# Substitutions in a minibinder against a grapevine leucine-rich repeat protein

The target is the leucine-rich repeat-containing N-terminal plant-type domain-containing protein from Vitis vinifera.

Target sequence: MEVSSNLYLAVYGTFLSLLLGYGSLGCMEEEKVGLLQLKASINHPNGTALSSWGGEVGDCCRWEYVTCDNKTNRVIRLSLRSIRDFELEEWSLNASLLLPFQQLQILDLTGNSLTGWWLSLLPMVF

Starting binder sequence: NWLEIPYESNGNSKTLYIKRESEDDNTQKFKLEDSDGSVATITVTKDDDEVEVEIESDDDGDTTLRFVKEDGEWFLVDIDEDD

In silico complex, binder last:
Amino acid sequence: MEVSSNLYLAVYGTFLSLLLGYGSLGCMEEEKVGLLQLKASINHPNGTALSSWGGEVGDCCRWEYVTCDNKTNRVIRLSLRSIRDFELEEWSLNASLLLPFQQLQILDLTGNSLTGWWLSLLPMVF
Amino acid sequence: NWLEIPYESNGNSKTLYIKRESEDDNTQKFKLEDSDGSVATITVTKDDDEVEVEIESDDDGDTTLRFVKEDGEWFLVDIDEDD
């Protein structure tokens, strides 16, 4: 099923803005969007992990498993060990989803059936 | 300066490393190295209203994406894959 050209162009523009990572303060919208994209990848196709991410709490530094630097409020650690539903098949991570995080030092995905990684700037973005 | 992503594949512990490098004001480079020896590089080059993203990897050919800014929005205008 094809997506219209206008939709693809809008998605690429948003993704490019996230990739360029221009200066920001606090829990930045770019990092919040990046976390939600990561959640979607971990839950593909029908997982239920990280249900607390994306609710009424707007400050992503207060989300479960997210650690931010106290001075910059940027994400510095994601401790996501064994959170993917165990019924789901092995998966591979699009590593380009991680590039917008300017200060992330470790993303722990052990115990999640992650078997590899790949690169594409065509992320699963709506 | 390296982002570390520990994971397991076929019973083997592996780690993906990603490093952001800024070569100058208009160029950012990201190096991806896996403990299994796999490598890839992403280079982002901007010049006014144009951005070029080059993806180089060991296993696949090179891919270049080119974006142009029009009326305040960015549009993908070219994809070039070299295999």
């Amino acid at each position: 099923m094809e997506v219209s050209s206008n939709l693809y162009l809008a998605v690429y523009g948003t993704f490019l803005s996230l990739l360029l990572g221009y200066g920001s303060l606090g829990c930045m919208e770019e990092e919040k969007v990046g976390l939600l994209q990561l959640k979607a990848s971990i839950n593909h196709p029908n997982g239920t992990a990280l249900s607390s991410w994306g609710g009424e709490v707007g400050d992503c530094c207060r989300w479960e498993y997210v650690t931010c630097d106290n001075k910059t409020n940027r994400v510095i650690r994601l401790s996501l060990r064994s959170i993917r539903d165990f019924e789901l098949e092995e998966w591979s991570l699009n590593a380009s989803l991680l590039l917008p995080f300017q200060q992330l030092q470790i993303l722990d995905l052990t115990g999640n059936s992650l078997t590899g990684w790949w690169l594409s700037l065509l992320p699963m973005v709506f | 300066n390296w982002l570390e992503i520990p994971y397991e594949s076929n019973g083997n512990s592996k780690t993906l490393y990603i490093k952001r490098e800024s070569e100058d004001d208009n160029t950012q480079k990201f190096k991806l190295e896996d403990s299994d020896g796999s490598v890839a590089t992403i280079t982002v080059t901007k010049d006014d209203d144009e951005v070029e993203v080059e993806i180089e990897s060991d296993d696949d050919g090179d891919t270049t994406l080119r974006f142009v800014k029009e009326d305040g929005e960015w549009f993908l205008v070219d994809i070039d894959e070299d295999d």

Every structure and binding outcome here is a computed prediction, not a measurement.

1. We begin by changing proline 6 to leucine in the binder's first strand, and the calculation disfavors it. The proline only grazes the target from Ile106 to Thr110. The mutant cannot be placed reliably on the target, so the contacts offer no explanation. The starting design remains the running best.

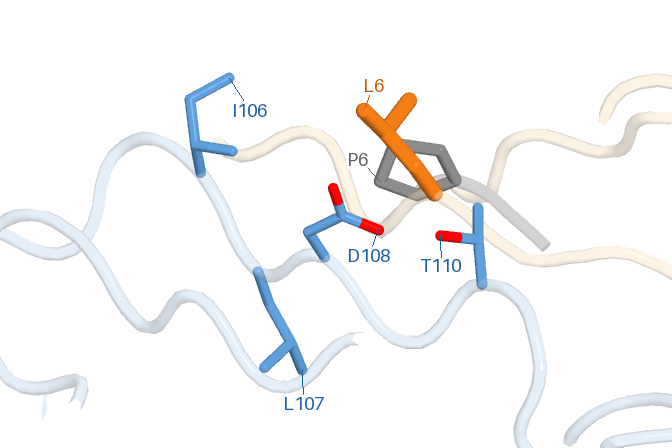
Proline 6 to leucine near target Ile106, Leu107, Asp108 and Thr110, with the old side chain gray, the new one orange and the target's residues blue. The close-ups each come from a single predicted structure, whose polar contacts are dashed; the description keeps to bonds found in a majority of the models.

2. Next is arginine 20 to histidine, in the second strand, which comes out behind in the prediction. The arginine hydrogen-bonds to the backbone of target Leu99 and rests against target Gln102. The mutant's position is uncertain, but histidine may be too short to make that bond.

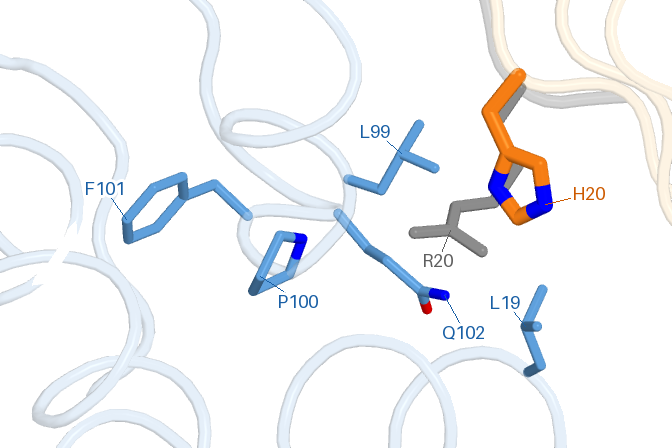
Arginine 20 to histidine beside target Leu99, Phe101 and Gln102.

3. With serine 9 to valine, in the first strand, the modelled interface is essentially unchanged. Serine touches target Thr115 and hydrogen-bonds to its backbone. Valine, lacking a hydroxyl, keeps only the touch, which suggests the bond is dispensable. We keep the serine.

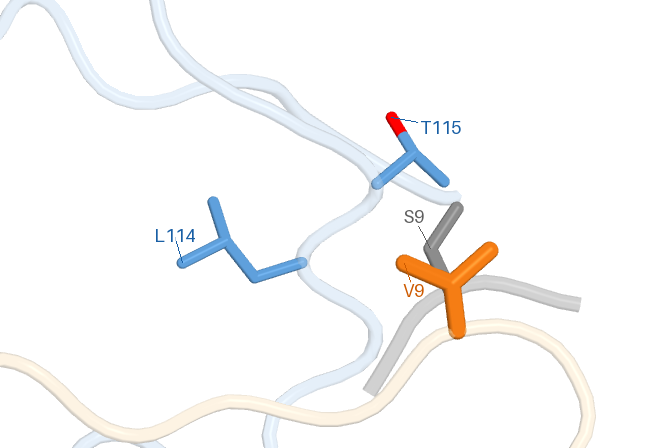
Serine 9 to valine beside target Leu114 and Thr115.

4. We return to the second strand for arginine 20 to alanine, and the modelled interface deteriorates. No dependable arrangement emerges, and a methyl group cannot supply arginine's hydrogen bond to target Leu99. With histidine also behind, we can infer that a long hydrogen-bond donor suits this spot.

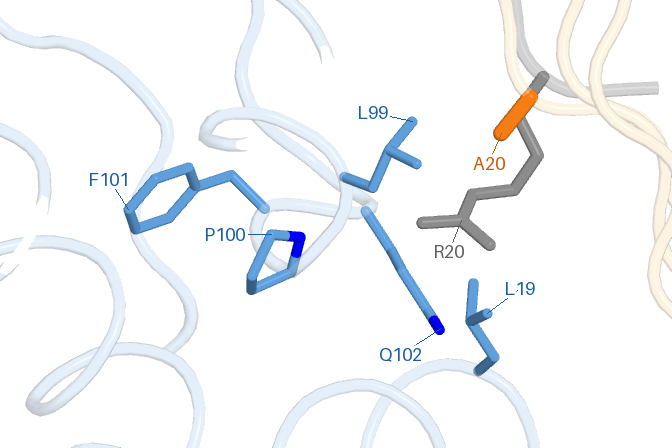
Arginine 20 to alanine near target Leu99, Pro100 and Gln102.

5. This mutant combines leucine 3 to arginine, serine 9 to alanine and phenylalanine 67 to tyrosine. The calculation strongly disfavors it, leaving its placement unresolved. In the running best, binder Leu3 lies against target Leu98, Leu104, Gln105 and Ile106, Ser9 bonds to target Thr115, and Phe67, in the sixth strand, meets target Tyr12 and Leu16. A charge or hydroxyl in those greasy spots could be costly, but we cannot separate the effects.

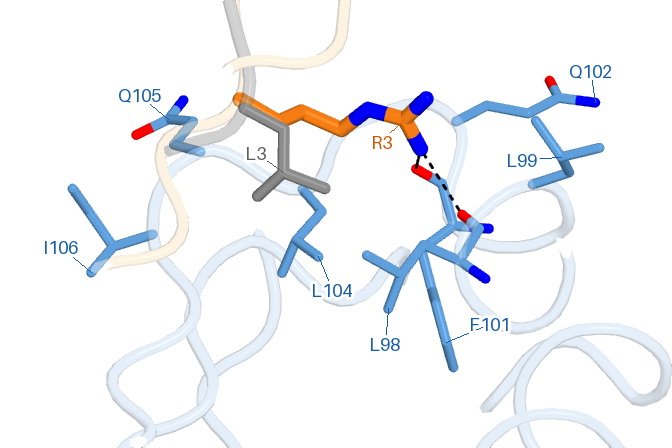
Leucine 3 to arginine near target Leu98, Leu104, Gln105 and Ile106.

6. Now we take tyrosine 7 to glutamine, isoleucine 55 to leucine and leucine 76 to phenylalanine, and the mutant comes out far behind in the prediction. Binder Tyr7 covers the target loop from Leu114 to Gly116. Ile55, in the fifth strand, meets target Leu119 and Leu121, and Leu76, in the seventh, meets target Tyr12. Losing the flat tyrosine ring may matter, though without a trustworthy complex any of the three could be responsible.

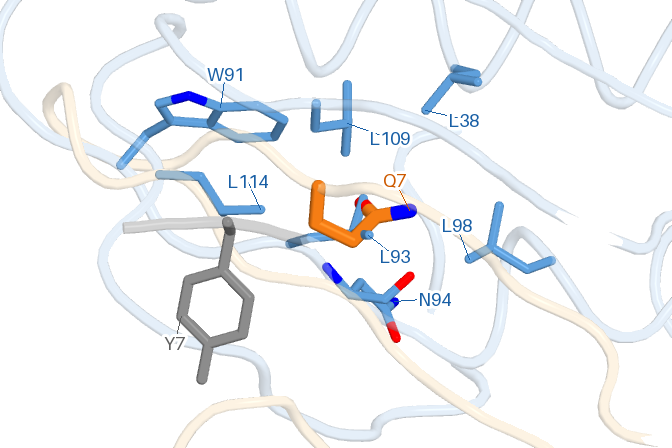
Tyrosine 7 to glutamine near target Leu109 and Leu114, with the mutant laid onto the earlier design's pose.

7. On changing leucine 16 to asparagine, valine 51 to isoleucine and phenylalanine 75 to leucine, the modelled interface deteriorates sharply. Binder Leu16, in the second strand, leans on target Trp117, while Val51 merely brushes the target's own Leu16 and Phe75 contacts target Leu9. The mutant finds no convincing position. Polar asparagine seems a poor partner for a tryptophan ring, but it is not tested alone.

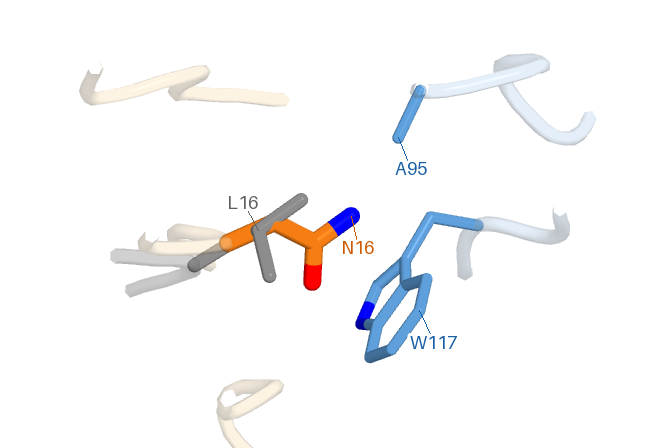
Leucine 16 to asparagine near target Ala95 and Trp117, with the mutant laid onto the earlier design's pose.

8. Leucine 76 to isoleucine, in the seventh strand, comes out level in the prediction. The leucine rests on target Tyr12, whereas isoleucine only skims target Leu122. This contact with the tyrosine apparently contributes little, and the running best stands.

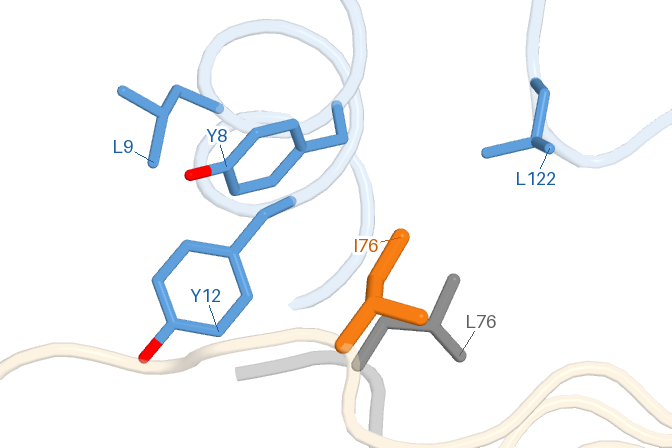
Leucine 76 to isoleucine near target Tyr12 and Leu122.

9. Here the only substitution is leucine 3 to lysine, and it is heavily disfavored by the calculation. Leucine's contacts with target Leu98, Leu104, Gln105 and Ile106 give way to a complex too uncertain to read. Together with the arginine in mutant 5, this suggests that a long, positively charged side chain suits this mostly hydrophobic patch poorly.

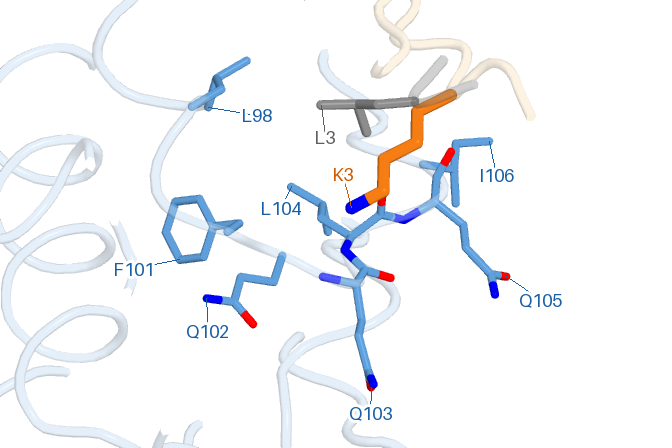
Leucine 3 to lysine near target Leu98, Leu104 and Ile106, with the mutant laid onto the earlier design's pose.

10. We then combine isoleucine 5 to tyrosine, leucine 16 to methionine and leucine 32 to glutamate. The prediction puts this mutant far behind and cannot settle where it sits. Binder Ile5 normally touches target Leu98 and Leu107, Leu16 touches target Trp117, and Leu32, in the third strand, touches target Trp117 and Leu119. Burying glutamate's charge there is a plausible penalty, although the other substitutions may contribute.

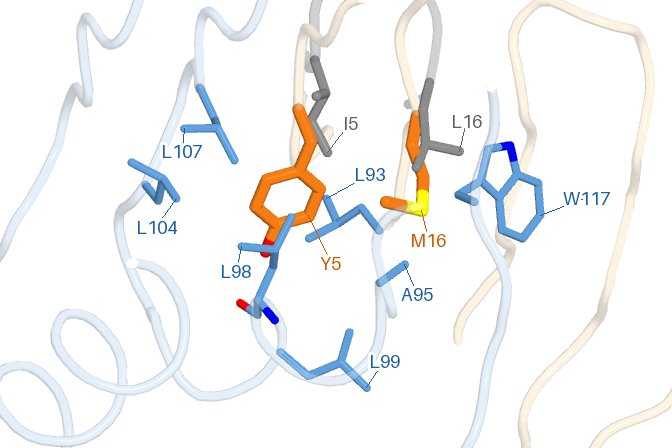
Isoleucine 5 to tyrosine and leucine 16 to methionine near target Leu98, Leu107 and Trp117, with the mutant laid onto the earlier design's pose.

11. Isoleucine 5 to phenylalanine, proline 6 to tyrosine and leucine 16 to tryptophan arrive together, and the modelled interface deteriorates greatly. Large rings replace smaller side chains along the target strand around Leu107 and beside target Trp117. Crowding is a reasonable guess, but there is no reliable structure to confirm it.

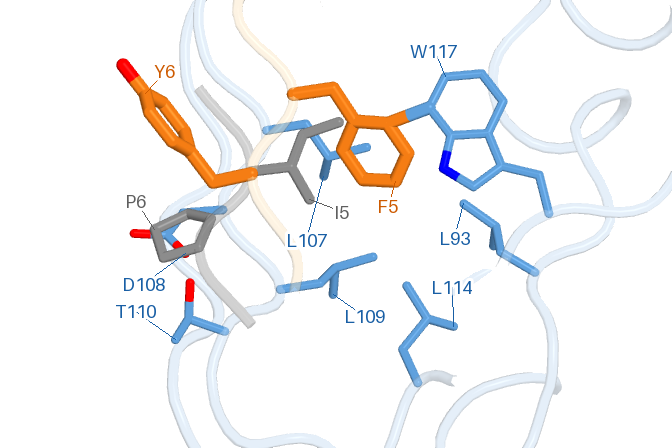
Proline 6 to tyrosine and isoleucine 5 to phenylalanine near target Leu107, Asp108, Leu109 and Thr110.

12. Leucine 32 to phenylalanine, in the third strand, is strongly favored by the calculation. The ring keeps leucine's contacts with target Trp117 and Leu119 and also reaches Ala95 and Leu99 on a target helix. It probably fills a hydrophobic hollow that leucine leaves partly empty. Elsewhere, binder Ile55 gains contact with target Ser120, and binder Ser9 loses its hydrogen bond to target Thr115. This becomes the running best.

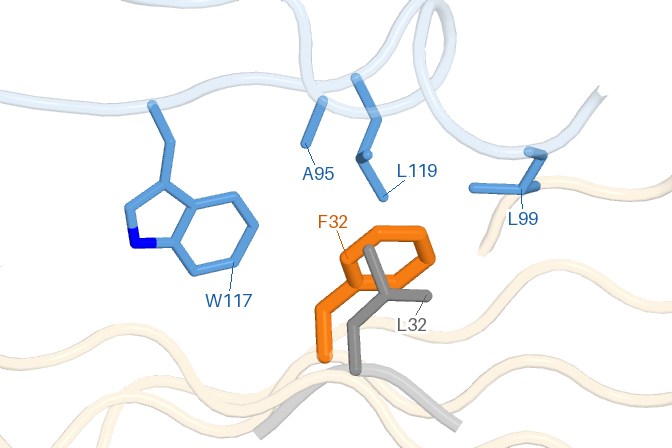
Leucine 32 to phenylalanine among target Ala95, Leu99, Trp117 and Leu119.

13. On that background we change proline 6 to lysine, leucine 16 to phenylalanine and tryptophan 74 to valine. The mutant falls far behind in the prediction, with no credible placement. Binder Pro6 is just within reach of target Thr110, Leu16 sits against target Trp117, and Trp74, in the seventh strand, spans target Leu16 and Leu20. Valine would cover much less of that target helix, though we cannot blame it alone.

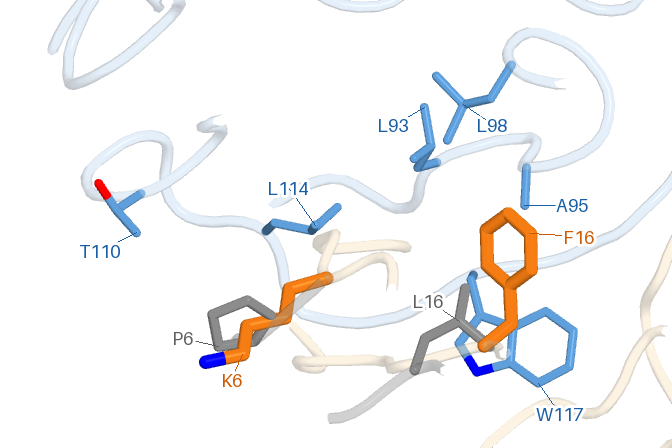
Proline 6 to lysine and leucine 16 to phenylalanine near target Thr110 and Trp117, with the mutant laid onto the earlier design's pose.

14. With isoleucine 5 to leucine, phenylalanine 75 to asparagine and glutamate 81 to serine, the modelled interface holds about steady. Binder position 5, which in the running best touches only target Leu107, now reaches target Leu109 and Leu114 too. Position 75 gives up target Leu9 for a faint contact with target Tyr12, and position 81 has no consistent partner either way. Gain and loss may cancel, or both may be minor. We carry none of these forward.

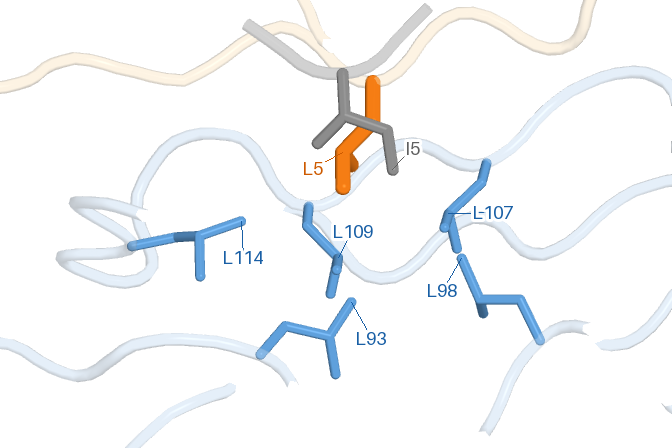
Isoleucine 5 to leucine beside target Leu107, Leu109 and Leu114.

15. Next come glutamate 8 to asparagine, phenylalanine 32 to tyrosine and alanine 40 to isoleucine, which the calculation disfavors. Binder position 8 keeps its backbone hydrogen bond with target Leu114, but Tyr32 loses the phenylalanine's contact with target Leu99. Ile40, in the fourth strand, adds target Leu119 to its contact with Trp117, and binder Trp2 picks up target Leu104. Meanwhile binder Ile42 loses target Leu99 and Leu119, and Val53 loses target Leu121. The added hydroxyl or the bulkier isoleucine may be disturbing the hydrophobic center.

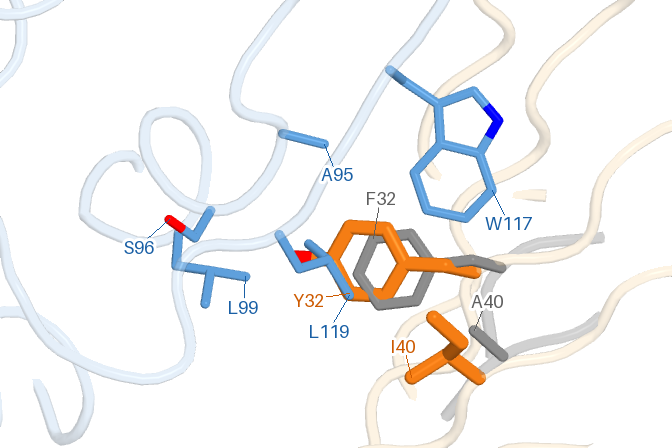
Phenylalanine 32 to tyrosine and alanine 40 to isoleucine near target Ala95, Leu99, Trp117 and Leu119.

16. When we change leucine 3 to alanine, lysine 46 to leucine and valine 51 to arginine, the modelled interface deteriorates markedly. Binder Leu3 had contacted target Leu98 and Leu104, Lys46 had grazed target Leu20, and Val51 had grazed target Leu16 and Leu20. None of the replacements holds a consistent contact. Lost packing at position 3, or a charge beside the target helix's leucines, could account for the drop.

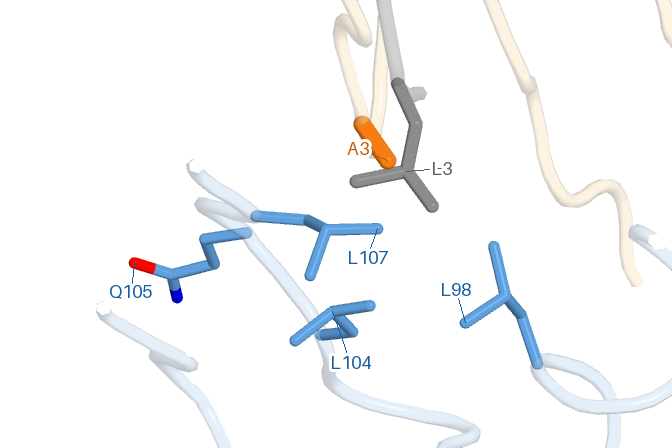
Leucine 3 to alanine near target Leu98, Leu104 and Gln105.

17. Leucine 3 to threonine, proline 6 to leucine and glutamate 8 to aspartate all lie in the first strand, and this mutant comes out ahead in the prediction. Binder Thr3 gives up target Leu98 but still touches target Leu104 and now hydrogen-bonds to its backbone. Binder Leu6 lies against target Ile106 and Asp108 and makes backbone hydrogen bonds with target Leu107, Leu109 and Thr110. Binder Asp8 trades a backbone bond with target Leu114 for contact with target Thr110 and a bond to the backbone of target Gly111. Binder Arg20 gains a bond to the backbone of target Phe101, and Leu65 reaches target Leu122, while binder Tyr7, Ile42 and Ile55 lose target Thr115, Leu99 and Ser120, respectively. Unlike proline, leucine has a backbone NH to offer, which may extend the strand pairing. Yet the same substitution was disfavored alone in mutant 1, so the credit belongs to the combination on this background, and we keep all three.

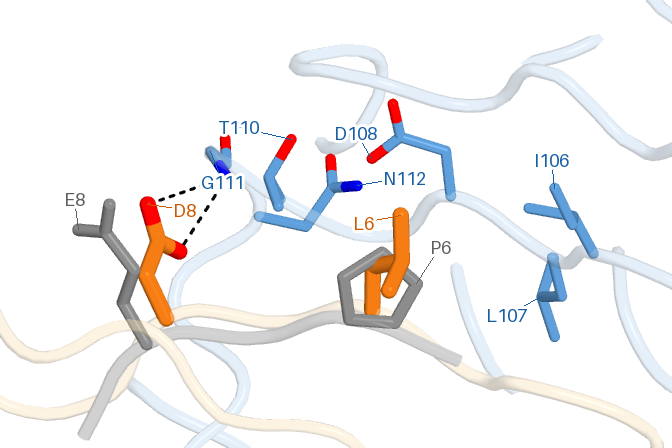
Proline 6 to leucine and glutamate 8 to aspartate along target Ile106, Asp108, Thr110 and Gly111, with the old binder laid onto the new pose.

That last mutant is the best overall. It carries Thr3, Leu6, Asp8 and Phe32, and comes out far ahead of the starting design, with a confidently predicted interface.

Final binder sequence: NWTEILYDSNGNSKTLYIKRESEDDNTQKFKFEDSDGSVATITVTKDDDEVEVEIESDDDGDTTLRFVKEDGEWFLVDIDEDD

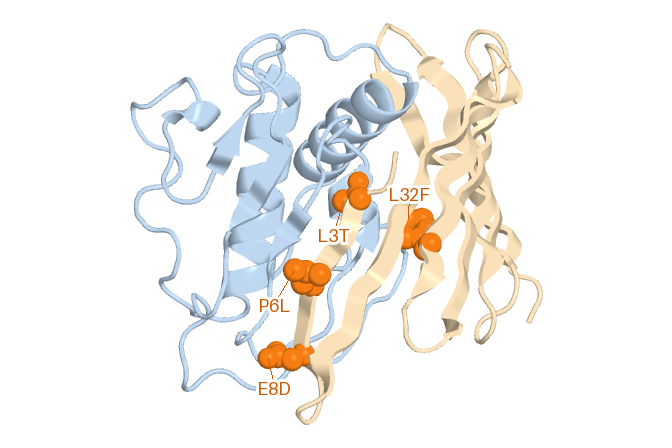
The whole final complex, with the target pale blue, the binder pale orange and the side chains that differ from the start as orange spheres.

So what does this target want? The predictions favor a binder strand that pairs with the target's backbone from Gln105 to Thr110, here through binder Glu4 and Leu6. Alongside it they favor a hydrophobic face, with phenylalanine at binder position 32 bridging target Ala95, Leu99, Trp117 and Leu119, the only substitution to give a large gain by itself. At the rim, they favor arginine at binder position 20, reaching the target's backbone, and accept leucine or, in the final combination, threonine at position 3.

The modelled interface also rests on an aliphatic side chain at binder position 5, tyrosine at 7, leucine at 16, and the rings of Phe67 and Trp74 against the target helix bearing Leu16, though these were changed only in combinations. Binder positions 9 and 76 look more forgiving.

The predictions argue against lysine at binder position 3 and a shorter side chain at 20. Less certainly, they argue against charged or polar groups in the hydrophobic center and against several bulky rings crowded into the first two strands.